# Tuning a minibinder against a HicB-like antitoxin

Our target is a HicB-like antitoxin domain protein: MRYVYPCNIEGNETDGDGFTAIFPDVNGAITGGFTFKEALINAEDCLVVALSACVDCYEELPTPSPYQKGQELLTVQPVIAAQLDLYTAMREQNIGLPQLAQRLGISEDAAAPLLSLDYRTPIGQVIEAMYAVGCAPAVTEQVA

Our starting binder has 64 residues: MEVITLTPEEFEEYRARLQRNALGREPDPDFPSAYMLVFDPAENSYVLRFRSGGEIRRIRILLR

Folding the sequences together gives this model.
């Protein structure tokens, strides 16, 4: 599985204080909710926000800690996973957005959504970009 | 990147409000339900990230 991170969802047993979602592998990410389900939904969104910080800074994505009993395992939607695969391949080749845009024959502005971690980015365009950098998309990304 | 400037007192109040909202303790639709706030030592400032309308918004916070 790709981009799966453990998350602690901790609640105050006395009501009123809601639940907090904590990612051991991510610093500075804050989310939670009034209910466990709300906290879980918000944590899925927060994971994408946290990974976008790594992409913004051209940094290696955090390595997931081993699962521990009681944690939730959270992942990202296929289009986000594809963008992270593309990003990882770009880092391995030490290329940035200008070089990606050049390989695709498009402007940097047209290429920017390929790394925006926006679920609305068409996955077919991300897959095309992956081929341009010599990266094969995962099977789950190809059925989208 | 959007930039805002806050005094230290305004920042602490803003940070506390962000946290209370995101944790469901004082919900406010004008605040994000999930966010990342990280100090950037290279720019001596904080960067706030959150999802809005499907995209990731980024706000740099300068202290004055």
């Amino acid at each position: 599985m790709r981009y799966v991170y453990p998350c602690n969802i901790e609640g105050n047993e006395t009501d009123g204080d809601g639940f907090t979602a904590i990612f051991p592998d991510v610093n500075g990410a804050i989310t939670g909710g009034f209910t466990f389900k709300e906290a879980l939904i918000n944590a899925e969104d927060c994971l994408v926000v946290a990974l976008s910080a790594c992409v913004d800074c051209y940094e290696e994505l955090p390595t997931p800690s081993p699962y521990q009993k009681g944690q939730e395992l959270l992942t990202v939607q296929p289009v986000i996973a594809a963008q992270l695969d593309l990003y990882t391949a770009m880092r391995e080749q030490n290329i940035g957005l200008p070089q990606l845009a050049q390989r695709l024959g498009i402007s940097e502005d047209a290429a920017a959504p390929l790394l925006s971690l926006d679920y609305r980015t068409p996955i077919g365009q991300v897959i095309e970009a992956m081929y341009a950098v010599g990266c094969a998309p995962a099977v789950t990304e190809q059925v989208a | 990147m959007e930039v805002i400037t806050l005094t230290p007192e305004e920042f602490e109040e803003y940070r506390a409000r962000l946290q209370r909202n995101a944790l469901g303790r004082e919900p406010d639709p004008d605040f994000p339900s999930a966010y990342m706030l990280v100090f950037d030592p290279a720019e001596n400032s904080y960067v706030l990230r959150f999802r809005s309308g499907g995209e990731i918004r980024r706000i740099r916070i300068l202290l004055r």

The site includes a target loop, G28 to G32, which offers backbone hydrogen bonds. Beside it, a target helix presents C46, V49, A50 and A53 between two acids, D45 and D56. Another target loop runs from S116 to R120.

Every structure and outcome here is a computer prediction, not a measurement. We compare each design with the best so far, which we call the reference.

## 1. Y35H

We begin with Y35H, which is predicted to be very harmful. In a binder loop, Y35 rests against target I30 and shares a backbone hydrogen bond with it. Histidine is smaller and more polar, so it may cover I30 poorly, but the variant has no reliable placement to inspect.

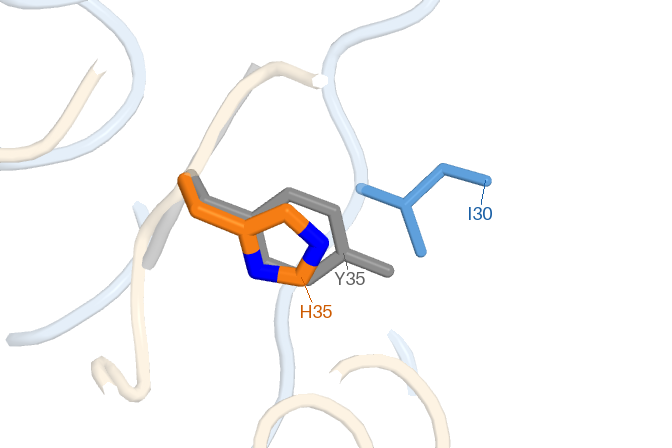
Y35H beside target I30, with the old side chain gray, the new one orange and the target blue. Each close-up shows one of several predicted models, with close polar atoms joined by dashes; the description keeps to bonds found in a majority of the models.

## 2. M36V and R58Y

Together, M36V and R58Y come out far behind in the prediction. Binder M36, on strand 2, touches target A29, A50 and A53, while binder R58, on strand 4, forms a salt bridge with target D56. Tyrosine cannot supply that charge, but the variant's position is uncertain, and we cannot blame either substitution alone.

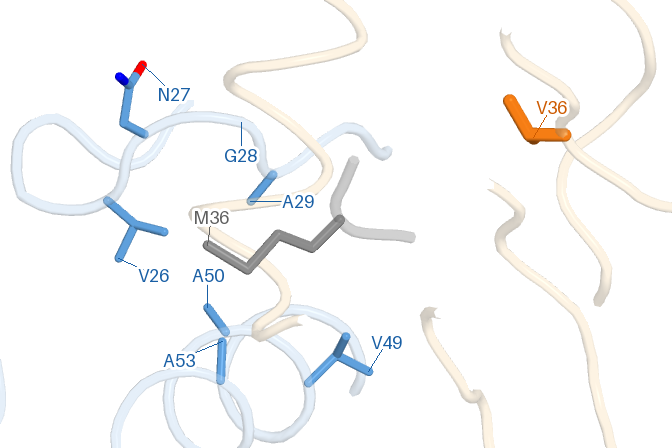
M36V laid onto the reference's pose, near target A29, V49, A50 and A53.

## 3. S33K and M36A

With S33K and M36A, predicted affinity rises sharply. Binder loop position 33 keeps its backbone hydrogen bond to target T31. A36 meets target V49 and A50, and binder V38 takes over the contact with target A53, although a few contacts elsewhere disappear. Perhaps alanine lets the strand settle closer, but the credit belongs to the pair. We carry both forward.

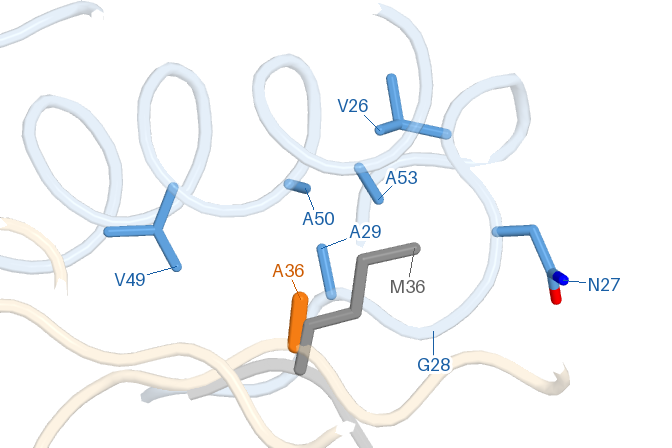
M36A among target A29, V49, A50 and A53.

## 4. R49Y

On binder strand 3, R49Y is predicted to destabilize the complex. Both side chains lie against target A53 and D56, but the salt bridge to D56 becomes a hydrogen bond. Binder A36 and I56 also lose target V49, and binder V38 loses target A53. The rigid ring may hold the sheet away from the helix.

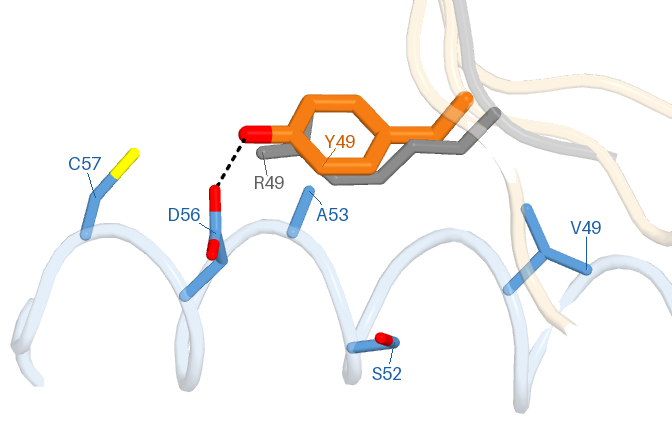
R49Y facing target S52, A53 and D56.

## 5. R58M

Predicted affinity falls steeply with R58M. Arginine pairs with the charge of target D56, whereas neutral methionine only grazes that residue. Binder A22 also loses its backbone hydrogen bond to target G32, which suggests that the salt bridge helps seat the binder as a whole.

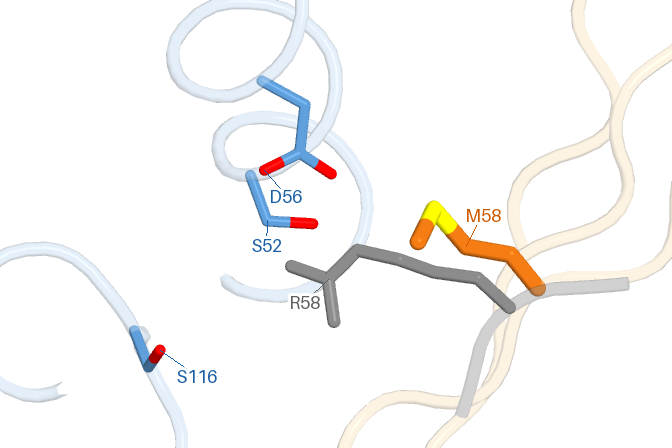
R58M with target S52, D56 and S116.

## 6. Y35F

Y35F is predicted to be harmless, with no clear gain, so we keep tyrosine. Phenylalanine preserves both the packing and the backbone bond with target I30. Recall the histidine: this position seems to need a largely nonpolar ring, with the hydroxyl optional.

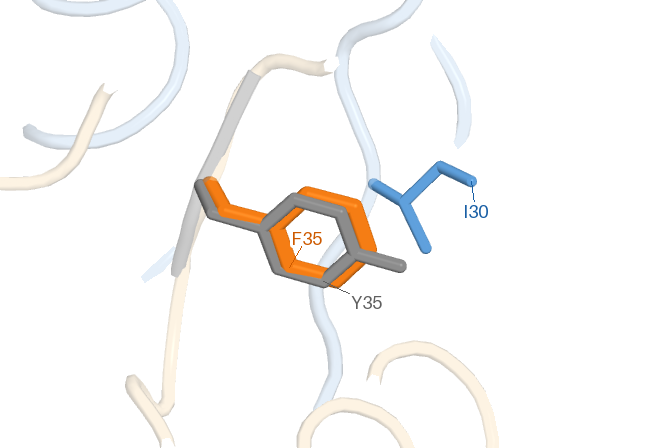
Y35F next to target I30.

## 7. L37N

L37N, on binder strand 2, comes out behind in the prediction. The backbone hydrogen bond to target G28 survives, and binder Q19 even gains a contact with target I30, so the contacts do not explain the decline. Possibly leucine supports the binder's own fold better.

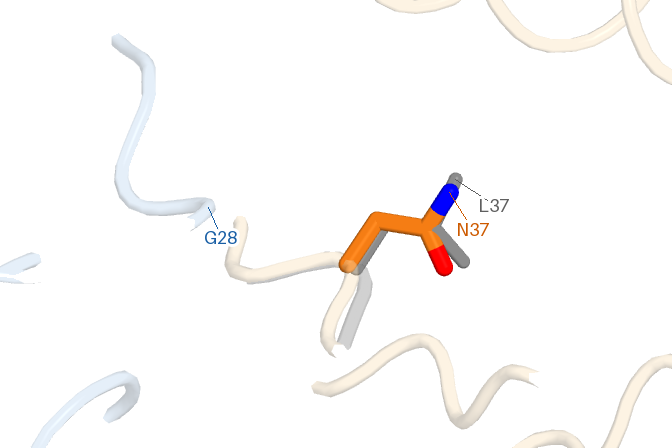
L37N beside target G28.

## 8. E55R

Now a charge reversal on binder strand 4, E55R, leaves predicted affinity about level. Glutamate forms a salt bridge with target R120. Arginine still leans against that residue but puts two positive charges together. Apparently this bridge contributes little. The reference stays.

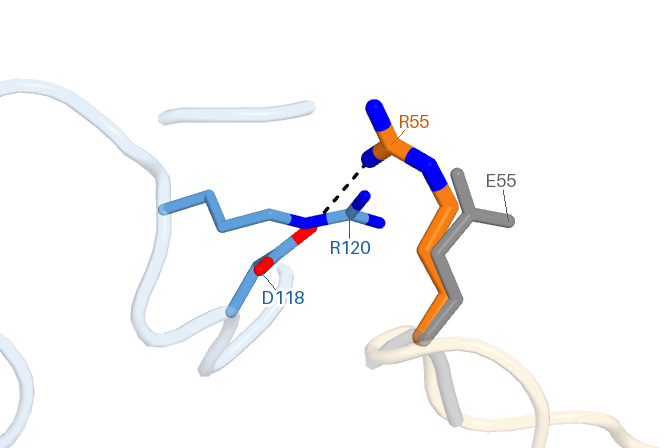
E55R near target D118 and R120.

## 9. E55D

E55D is predicted to be harmless too, and is not adopted. The shorter acid retains the bridge to target R120 while sitting near the negative charge of target D118. With both charges nearby, attraction and repulsion may partly cancel whichever charge the binder brings.

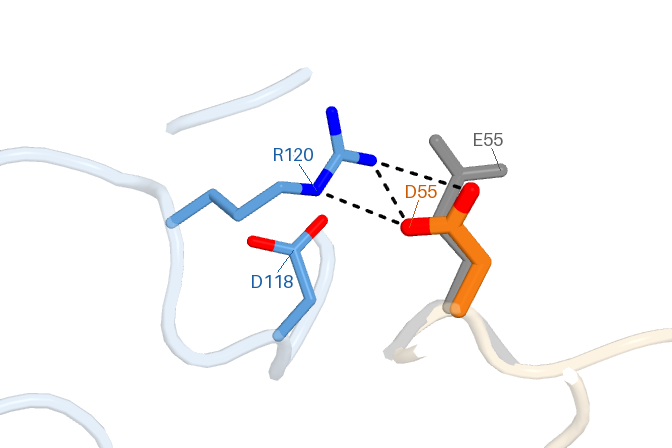
E55D near target D118 and R120.

## 10. P27D

P27D, in a binder loop, is predicted to be helpful. Neither residue makes a lasting contact with the target, although binder A22, in the helix, now reaches target I30. The effect is presumably indirect, perhaps because removing proline frees the loop to adjust. This design becomes the reference.

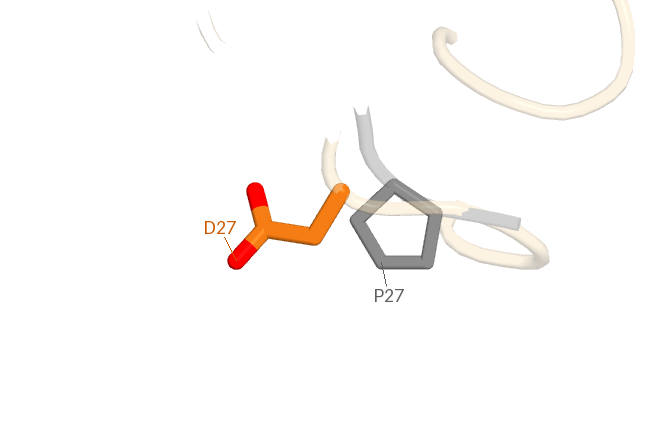
P27D, with no target residue close enough to draw.

## 11. R49N

R49N is predicted to stabilize the complex. In place of arginine's salt bridge, asparagine hydrogen-bonds to target S52 and D56, still touching target A53. Binder M1 and D40 gain contacts with target D56 and C57, respectively, while binder V38 loses its packing. Compared with arginine or tyrosine, a compact amide may fit better against this helix. We carry it forward.

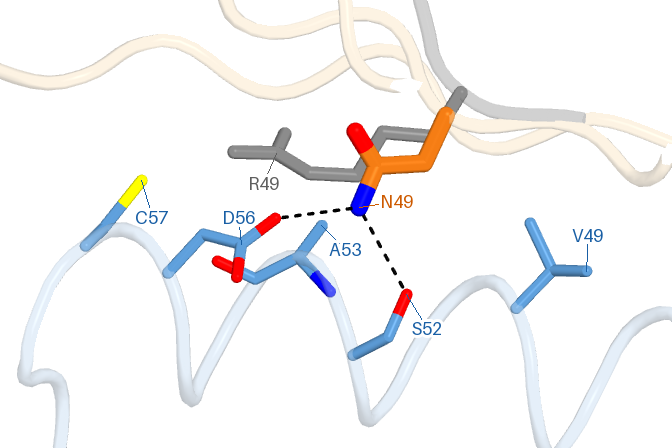
R49N facing target S52, A53 and D56.

## 12. L37I

L37I comes out far behind in the prediction. The backbone bond to target G28 remains, but neighbouring binder A36 shifts from target V49 to A29, and binder M1 leaves target D56. Isoleucine is just as greasy as leucine but branches nearer the backbone, so shape may be what matters.

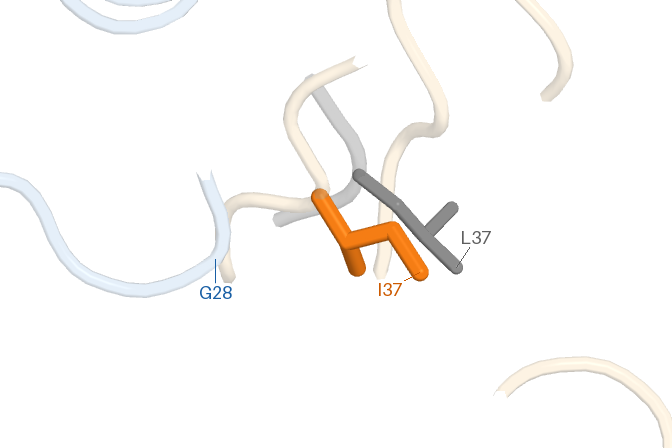
L37I beside target G28.

## 13. A34S and V38I

With A34S and V38I, predicted affinity falls. In the binder loop, A34 nestles against target C46, which serine merely brushes. On strand 2, isoleucine makes firmer contact with target A53 than valine does. A hydroxyl may suit the C46 patch poorly, but we cannot separate the two effects.

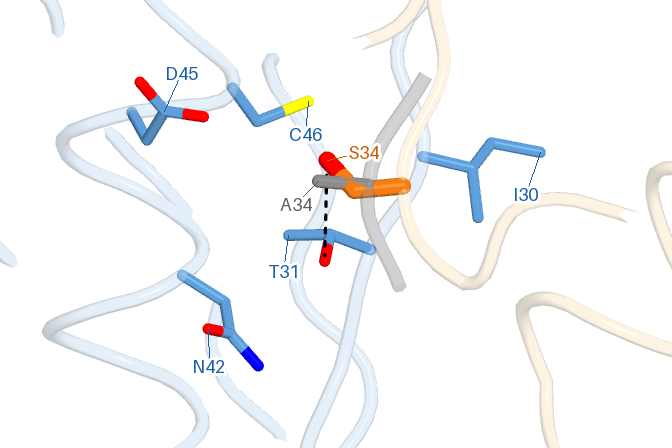
A34S among target I30, T31, N42 and C46.

## 14. L37F

L37F is predicted to destabilize the complex severely. Again the backbone bond to target G28 holds, and binder M1 loses target D56, which hardly explains so large a drop. With amide, branched and aromatic replacements all behind, we can infer a preference for leucine's particular shape.

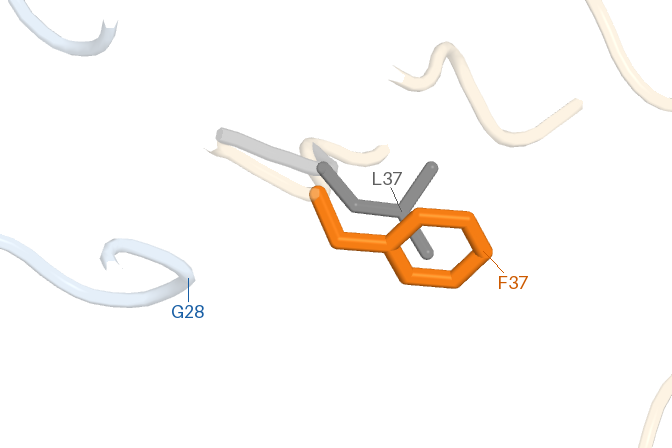
L37F beside target G28.

## 15. Q19P and A36K

The pair Q19P and A36K is predicted to be very harmful. Binder position 19 loses its faint contact with target I30, and proline may disrupt the helix. Lysine at 36 keeps target A50 but trades V49 for G28 and A29, bringing a long, charged side chain to an uncharged patch. Either substitution could be responsible.

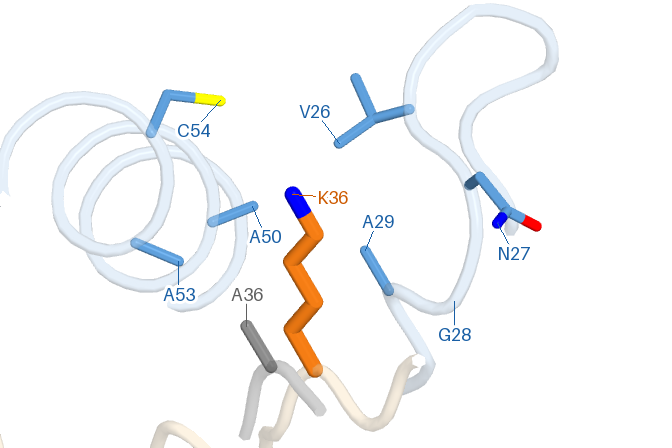
A36K among target G28, A29, A50 and A53.

## 16. R58M

R58M, now on the reference containing D27 and N49, comes out behind in the prediction. Here arginine forms a salt bridge with target D56 and hydrogen-bonds to the backbone of target S116. Methionine lies against D56 but makes neither bond. The penalty is milder than before, possibly because it now packs better.

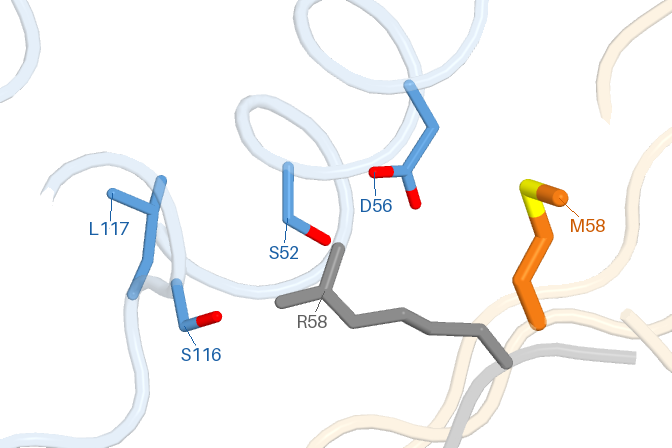
R58M with target S52, D56, S116 and L117.

## What this target wants

The best design is design 11, which carries P27D, S33K, M36A and R49N and comes out far ahead of the start in the prediction.

Here is its sequence: MEVITLTPEEFEEYRARLQRNALGREDDPDFPKAYALVFDPAENSYVLNFRSGGEIRRIRILLR

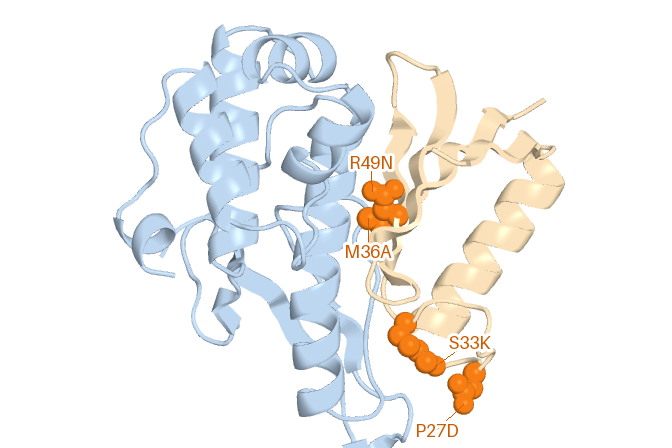
The final complex, with the target pale blue, the binder pale orange and the substituted side chains as orange spheres.

So what should we take away? The predictions favor a binder whose backbone pairs with the target's G28 to G32 loop, here through positions 22, 33, 35 and 37. They favor tyrosine or phenylalanine at 35, covering target I30, and leucine at 37. Alanines at 34 and 36 appear to suit the nonpolar face of the target helix, though that evidence, like the evidence for K33, comes only from paired substitutions.

Around target D56, the predictions favor a compact asparagine at binder position 49 and a positive arginine at 58. Away from the interface, they prefer aspartate to proline at 27. Position 55 accepts either charge, reminding us that salt bridges differ in value.

Finally, they argue against histidine at 35, tyrosine at 49, removing the charge at 58, and even a conservative replacement of the binder's L37.